The target is an RNA-binding S4 domain-containing protein from Actinomycetes.

Target sequence: MAVEEPSSVRVDSWVWAVRLFKSRSQATAACRAGHVRVNDERAKPSTPVKVGDRVVVRGGERERIVVVRRLLVKRVGAVVAAEALTDHSPPPPPVEVRAAVPQRERGAGRPTKRERRQLERLRGH

Starting minibinder: QSFMEQYVDSMMQDEEGMEAWKKNGKSKDFLFERVWRNGQKDDGYKEKDRAEFMRLFNKYYRLLQ

Predicted starting complex, target first:
Amino acid sequence: MAVEEPSSVRVDSWVWAVRLFKSRSQATAACRAGHVRVNDERAKPSTPVKVGDRVVVRGGERERIVVVRRLLVKRVGAVVAAEALTDHSPPPPPVEVRAAVPQRERGAGRPTKRERRQLERLRGH
Amino acid sequence: QSFMEQYVDSMMQDEEGMEAWKKNGKSKDFLFERVWRNGQKDDGYKEKDRAEFMRLFNKYYRLLQ
């Protein structure tokens, strides 16, 4: 059985180490903004995490819900990061549902957005 | 590895901080003050903590050489 090394890790370091945030500063800012919870409690940047803790991250494009499997003190590659957690995150909404939102211009578009086929009715209505 | 050391170690890997460091002539003092001020804001480090923080910063700064 793998031994936990170290005995505990700051949550802001851990969520960055497993690539839930792209930068170290963003991870700390998210904790301070109240976007990170550990075992259902709002986390401070220095809140310790241990194996088995449930970490929830909100405020991004999708909610992330993970359980800690390994404690890491340095940022790792995607394969190792996936091994360090169990992912229970809800899937993103289906593309069809998002494309049906009538709040953007359809056919007006530039190729910069996939929603180019929707929202044309906003201008014509 | 103490929580202060974890903070310093990881902040020395922050891409935004490393880019700012390079744009400022790779000034050691510039990088230290940036990391220190972030630590004061993030974790509430006080002047009594500065000596140990600096010791840890120097440890990881040597690895950038």

All structures and binding changes here come from a model's predictions for each variant, not from measurements.

## Round 1

What do Asp14→Tyr and Asp43→Gln do for the starting binder?

They are predicted to impair binding, so the start remains the current lead. Negative charges disappear from the loop after helix 1 and from helix 3, but neither design is placed reliably on the target, so contacts cannot explain the result.

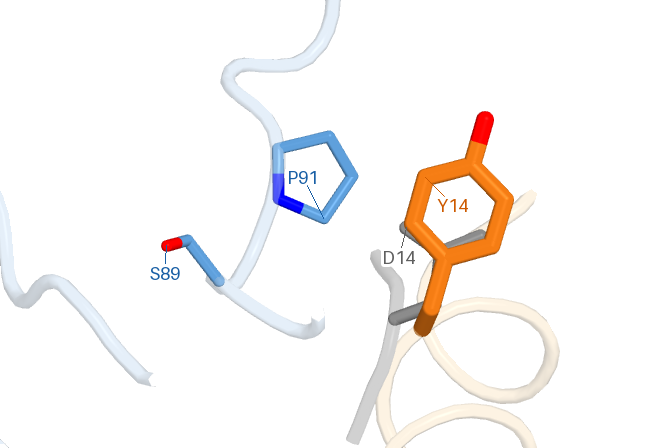
Asp14→Tyr near target Ser89 and Pro91, with the old binder overlaid on the new pose, the old side chain gray, the new one orange and target residues blue. Dashes in these pictures mark polar contacts in a single prediction; some don't hold up in repeat predictions, and the text doesn't count them.

## Round 2

How does the binder fare with Gln6→Glu, Lys41→Trp and Asp42→Tyr?

This set is disfavored by the calculation and dropped. Helix 1 gains an acid, and helix 3 trades neighboring charges for bulky aromatic rings. The binding mode is still uncertain, leaving the cause open.

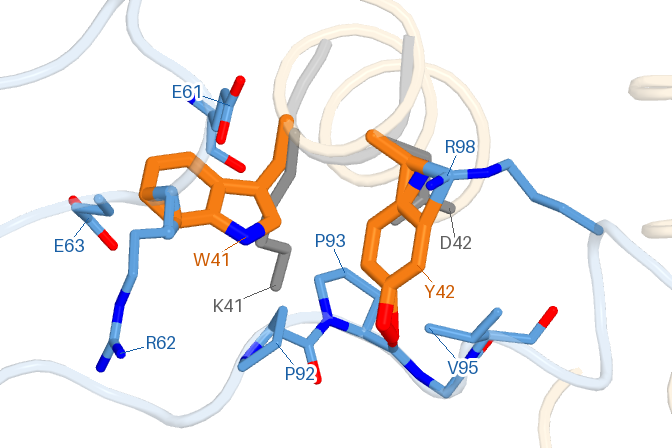
Lys41→Trp and Asp42→Tyr in an overlay, near target Glu61 to Glu63 and Pro92 to Val95.

## Round 3

What follows from Phe3→Ser, Gly17→Ala and Lys48→Ser?

The trio is predicted to improve binding and becomes the current lead. The binder now has a well-defined position, with Ser3 in helix 1 hydrogen-bonding to target Arg10. Ala17 in helix 2 and Ser48 in helix 4 make no consistent target contact. Alanine may steady its helix better than glycine, but no single mutation can be credited.

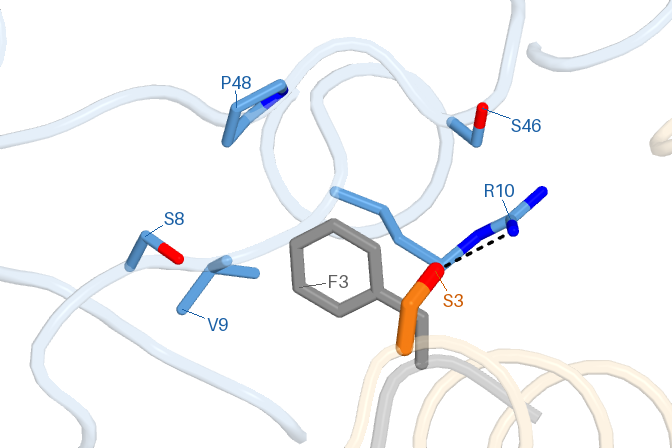
Phe3→Ser beside target Ser8, Val9 and Arg10.

## Round 4

What happens with the prolines of Asp9→Pro and Asp42→Pro?

They are expected to reduce affinity sharply, and the binder loses its defined position. In the current lead, Asp9 grazes target Val73 and Lys74, while Asp42 rests against target Thr28 and forms a salt bridge with Arg32. Proline cannot supply that charge and, lacking a backbone NH, may disrupt helices 1 and 3.

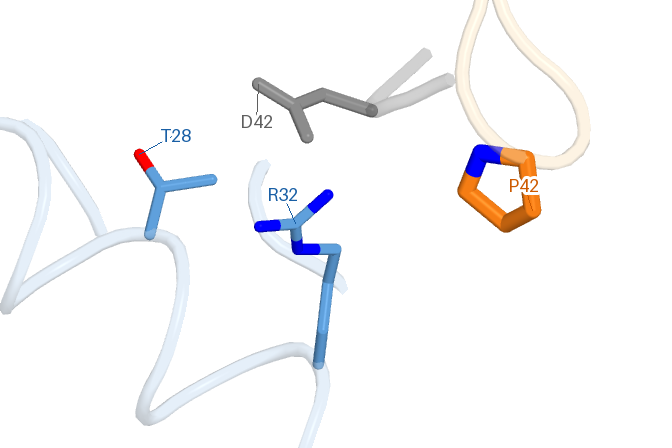
Asp42→Pro overlaid on the earlier pose, by target Thr28 and Arg32.

## Round 5

How do Asp9→Gly and Asp14→Pro compare with the current lead?

The calculation strongly disfavors them and finds no dependable pose. Binder Asp14 had lain against target Arg24 and hydrogen-bonded to the backbone and side chain of Ser25. Proline's ring cannot make such bonds, and glycine may loosen helix 1, so either could contribute.

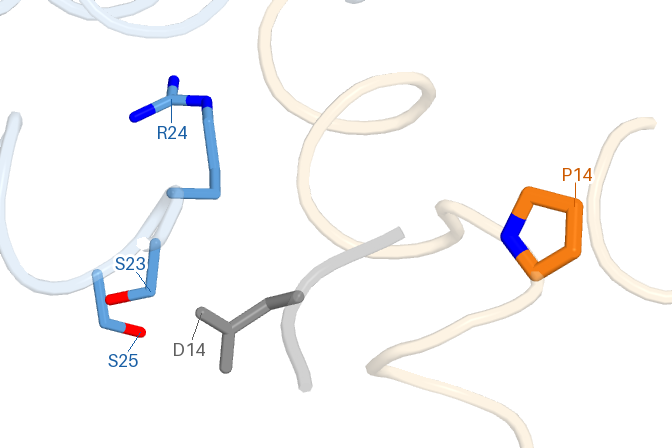
Asp14→Pro overlaid on the earlier pose, by target Ser23, Arg24 and Ser25.

## Round 6

What is the effect of Lys41→Gln with Tyr45→Asp?

The pair is predicted to be harmful, and the docking becomes uncertain. Binder Lys41 had only brushed target Arg32, as the loop residue Tyr45 had target Arg10. Such faint contacts do little to explain the loss.

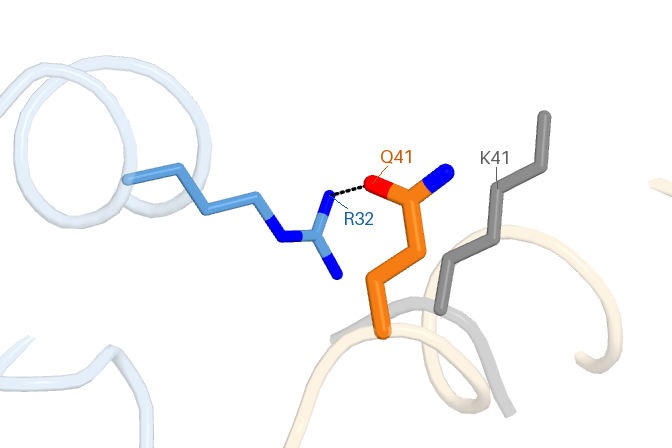
Lys41→Gln beside target Arg32.

## Round 7

Where do Met12→Leu, Val35→Leu and Lys41→Glu take the design?

They are expected to enhance affinity, and all are carried forward in the current lead. Where Lys41 hardly reached target Arg32, Glu41 sits against it and forms a salt bridge. Replacing a like charge with an opposite one is a plausible reason for the gain. Leu12 and Leu35, in helices 1 and 3, have no lasting target contact, though they might help the binder's own packing.

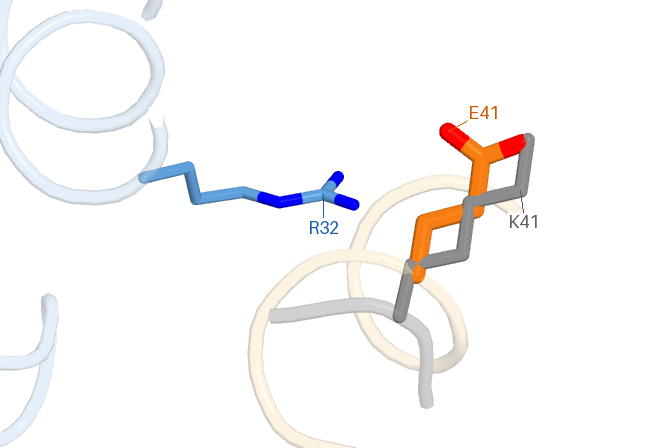
Lys41→Glu beside target Arg32.

## Round 8

What comes of Ser10→Tyr, Gln13→Val and Asp14→Ser, around the end of helix 1?

Binding is predicted to be greatly impaired, with no settled placement. In the current lead, Ser10 and Gln13 lie against target Trp16, Ser10 hydrogen-bonds to target Arg24, and Asp14 bonds to the target's Ser25 and Arg24 backbone. A bulky ring, a nonpolar branch and a shorter, neutral side chain probably fit this polar network poorly.

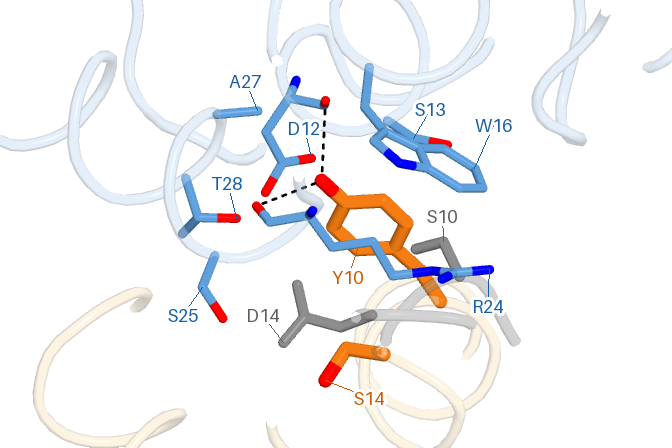
Ser10→Tyr and Asp14→Ser near target Trp16, Arg24 and Ser25.

## Round 9

Do Glu16→Gln, Glu41→Gln and Asp42→Glu make a difference?

Yes, they are strongly disfavored by the calculation, and the pose is no longer trustworthy. Binder Glu41 and Asp42 had both formed salt bridges with target Arg32, so neutralizing one and lengthening the other may upset that pairing. Glu16, in helix 2, had only skimmed target Ser23, Ser25 and Gln26.

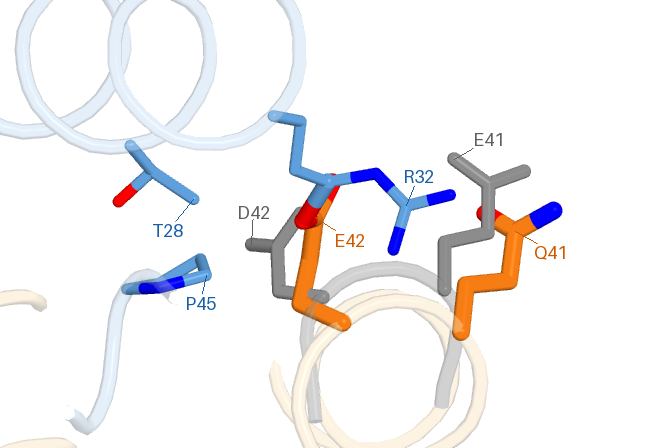
Glu41→Gln and Asp42→Glu near target Thr28, Arg32 and Pro45.

## Round 10

How do the aromatic mutations Gln6→Tyr and Glu16→Phe turn out?

A large drop in affinity is expected, and no clear binding mode remains. Binder Gln6 had nestled against target Val9 and Arg10 while hydrogen-bonding to the backbone of Ser8 and Arg10. An amide suits exposed backbone, and a rigid ring probably cannot copy its geometry, although Phe16 may share the blame.

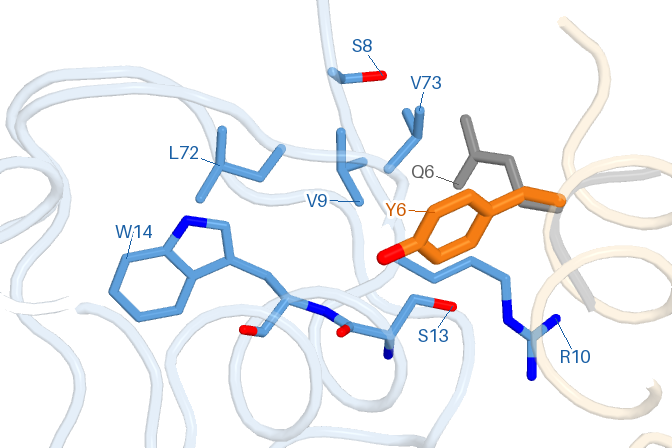
Gln6→Tyr overlaid on the earlier pose, by target Ser8, Val9 and Arg10.

## Round 11

What about Tyr7→Phe, Ser27→Asn and Arg34→Lys?

Together they are predicted to be very harmful, leaving the binder without a reliable position. Tyr7 in helix 1 had leaned on target Arg10, while Ser27 in a loop and Arg34 in helix 3 had no regular target partner. The contacts do not explain why such conservative mutations cost so much.

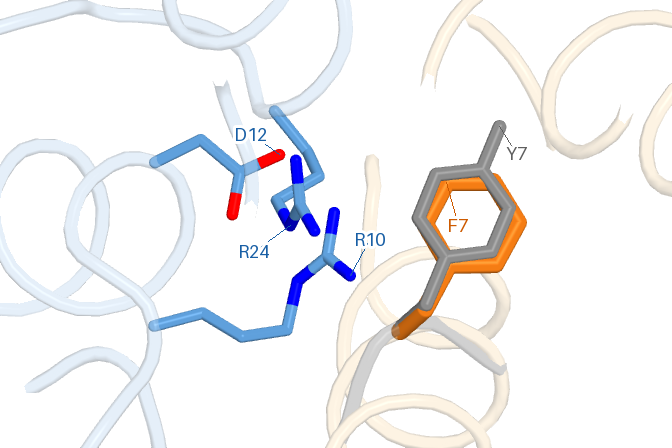
Tyr7→Phe near target Arg10, Asp12 and Arg24.

## Round 12

What results from Glu41→Asn and Asp43→Thr in helix 3?

The pair is predicted to impair binding severely. Glu41's salt bridge to target Arg32 and Asp43's to target Arg10 vanish, and neither neutral replacement holds a contact. Binder Ser3 also loses its hydrogen bond to Arg10, Gln6 its packing there, and Ser10 its packing against target Arg24, while Asp14 and Glu16 pick up target Ser23. The acids may therefore help position the whole binder.

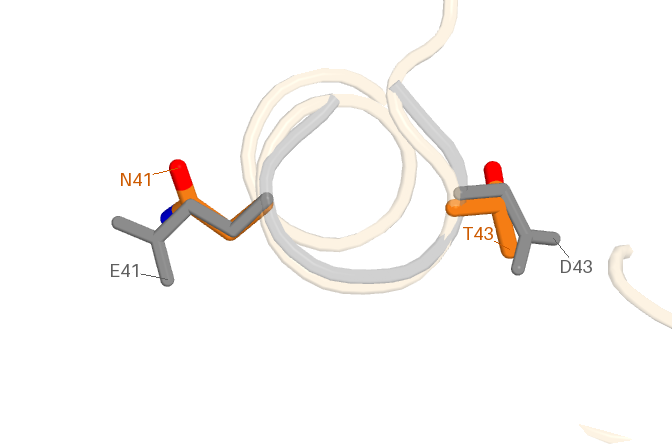
Glu41→Asn and Asp43→Thr in an overlay, with no target residue near enough to draw.

## Round 13

How does the calculation treat Tyr7→Phe, Asp14→Asn and Tyr45→Phe?

It disfavors them heavily and cannot place the binder with confidence. Both tyrosines, which had touched target Arg10 (Tyr45 only lightly), lose their hydroxyls. Asn14 keeps aspartate's shape but lacks its charge beside target Arg24 and Ser25. That may matter, but the effects cannot be separated.

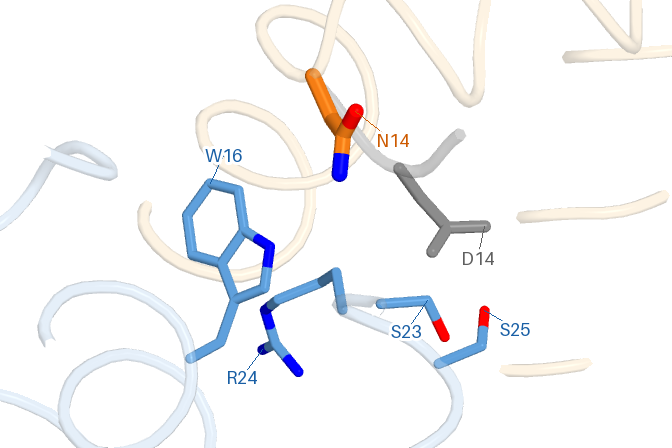
Asp14→Asn overlaid on the earlier pose, by target Trp16, Arg24 and Ser25.

## Round 14

What does Tyr7→Phe do when paired with Asp42→Ser?

This combination is predicted to improve binding greatly and becomes the current lead. Phe7 lies against target Arg10 as tyrosine did. Ser42 gives up aspartate's contact with target Thr28 and salt bridge to Arg32, settling against target Pro45 instead. Binder Asp14 gains contact with target Trp16 and loses its hydrogen bonds to Ser25.

The smaller serine may let the binder seat itself differently. Phe7 also appeared in the losing variants of rounds 11 and 13, so it does not ensure a gain, and neither mutation is tested alone.

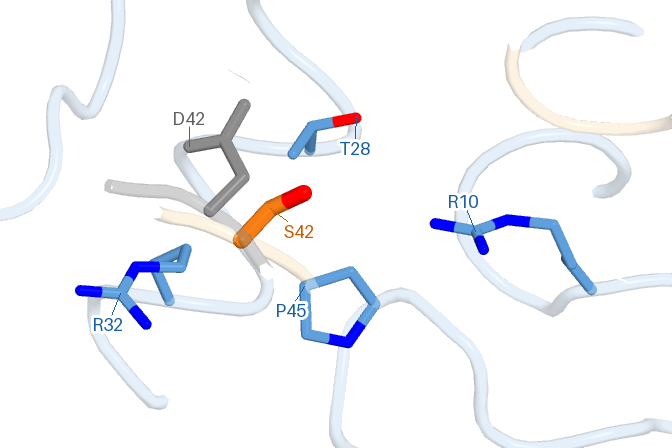
Asp42→Ser among target Arg10, Thr28, Arg32 and Pro45.

## Round 15

What happens on combining Phe7→Tyr, Ser10→Asn and Glu41→Lys?

Affinity is expected to fall steeply, and the pose becomes doubtful. In the current lead, Ser10 hydrogen-bonds to target Arg24, and Glu41 now bonds to target Arg32 through its own backbone. Asparagine may crowd the first site, and lysine brings a like charge to the second. The restored hydroxyl of Tyr7 could also contribute.

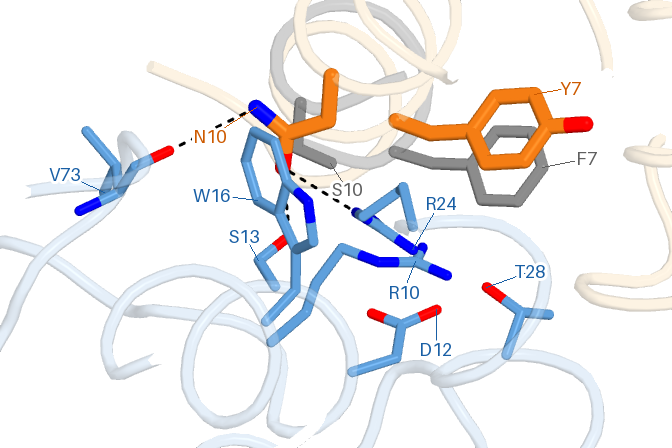
Phe7→Tyr and Ser10→Asn near target Arg10, Trp16 and Arg24.

## Round 16

How do Phe7→Gln, Ser10→Trp and Ser42→Thr fare?

They are predicted to be highly harmful, with no convincing fit to the target. The binder loses the ring that rested on target Arg10, and the serines against target Arg24 and Pro45 both give way to larger residues. Tryptophan in particular may be too big for its site.

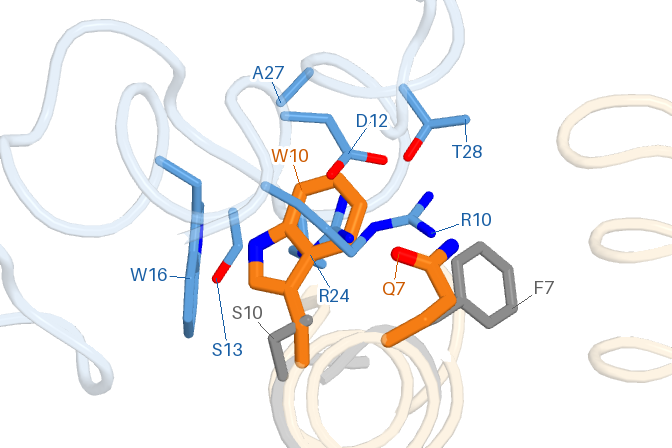
Phe7→Gln and Ser10→Trp overlaid on the earlier pose, by target Arg10, Trp16 and Arg24.

## Round 17

What do Ser10→Gln and Ser42→Asp bring?

The calculation disfavors them by a wide margin, and the binder's placement is unresolved. Glutamine may be too long to reproduce Ser10's hydrogen bond with target Arg24. Asp42 was compatible with a defined pose in earlier leads, but here it replaces the serine against target Pro45, undoing part of round 14.

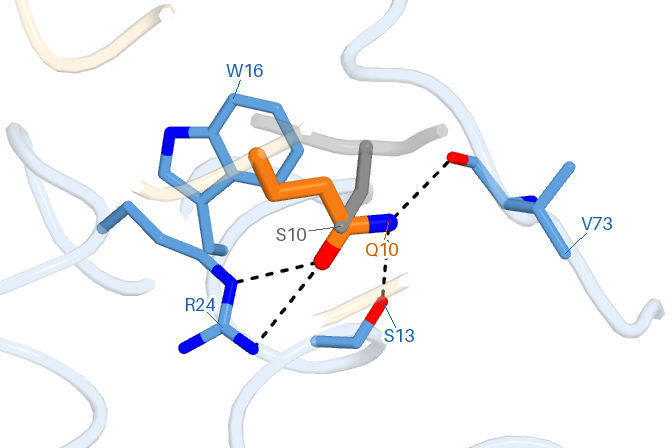
Ser10→Gln near target Ser13, Trp16, Arg24 and Val73.

## Round 18

What is the outcome of Gln6→Asp, Phe7→Tyr and Asn38→Tyr?

They are expected to reduce affinity greatly, even though new contacts form. Binder Asp6 keeps its hold on target Arg10 and hydrogen-bonds to Ser13, but lacks glutamine's bond to the Ser8 backbone. Tyr7 still meets Arg10. In helix 3, Tyr38 reaches target Ser25 and Thr28, bonding to the Ser25 backbone, where asparagine had no stable contact.

Binder Glu16 also gains target Ser23, while Asp14 leaves target Trp16. The lost contacts may matter more than the added ones.

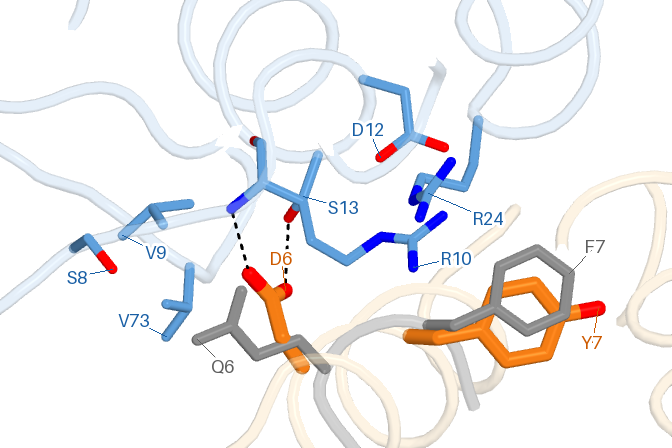
Gln6→Asp and Phe7→Tyr near target Ser8, Arg10 and Ser13.

## Round 19

How does the design respond to Ser3→Asp, Glu41→Gln and Asp43→Gly?

The set is predicted to impair binding severely, and no firm pose emerges. Binder Ser3 had hydrogen-bonded to target Arg10, and Asp43 had formed a salt bridge with it. Glycine cannot make that bridge and may weaken helix 3, and the new acid at position 3 evidently does not rescue the variant. Gln41 could in principle keep the backbone bond to target Arg32.

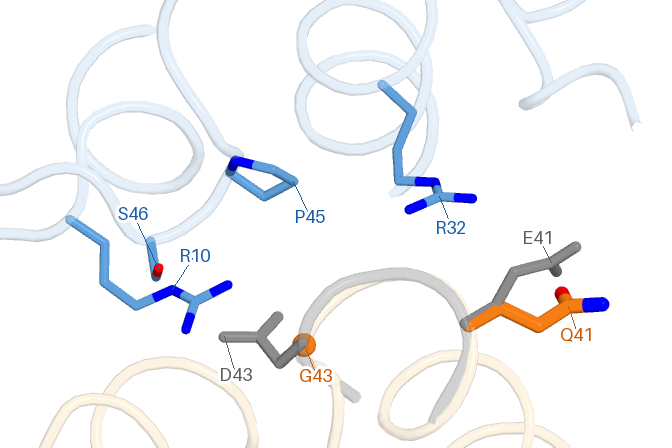
Glu41→Gln and Asp43→Gly overlaid on the earlier pose, by target Arg10, Arg32 and Pro45.

## The final design

The best design overall comes from round 14 and is predicted to bind far better than the start. It carries Phe3→Ser, Tyr7→Phe, Met12→Leu, Gly17→Ala, Val35→Leu, Lys41→Glu, Asp42→Ser and Lys48→Ser.

Final sequence: QSSMEQFVDSMLQDEEAMEAWKKNGKSKDFLFERLWRNGQESDGYKESDRAEFMRLFNKYYRLLQ

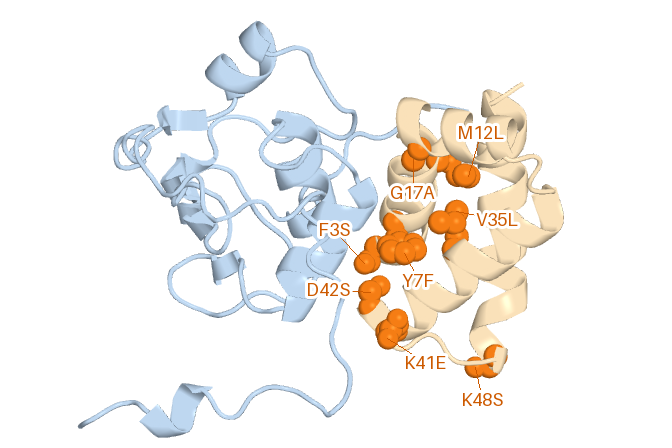
The final complex, with the target pale blue, the binder pale orange and side chains that differ from the start as orange spheres.

What does this target want from a binder?

The predictions favor surrounding target Arg10 with a small hydrogen-bonding residue at binder position 3, an amide that reaches the target backbone at 6, a phenyl ring at 7 and an acid at 43. At target Trp16 and Arg24, they favor a compact serine at 10, methionine at 11, aspartate at 14 and glutamine at 13, which also reaches target Val73 and Lys74. In helix 3, the preferred combination places Glu41 by target Arg32 and a small, neutral Ser42 against target Pro45.

The calculation disfavors variants that enlarge Ser10, replace Gln6, Asp14 or Asp43, remove the acid at 41, or put proline or glycine into the contacting helices. Because mutations always came in groups, each of these preferences is an inference from combinations.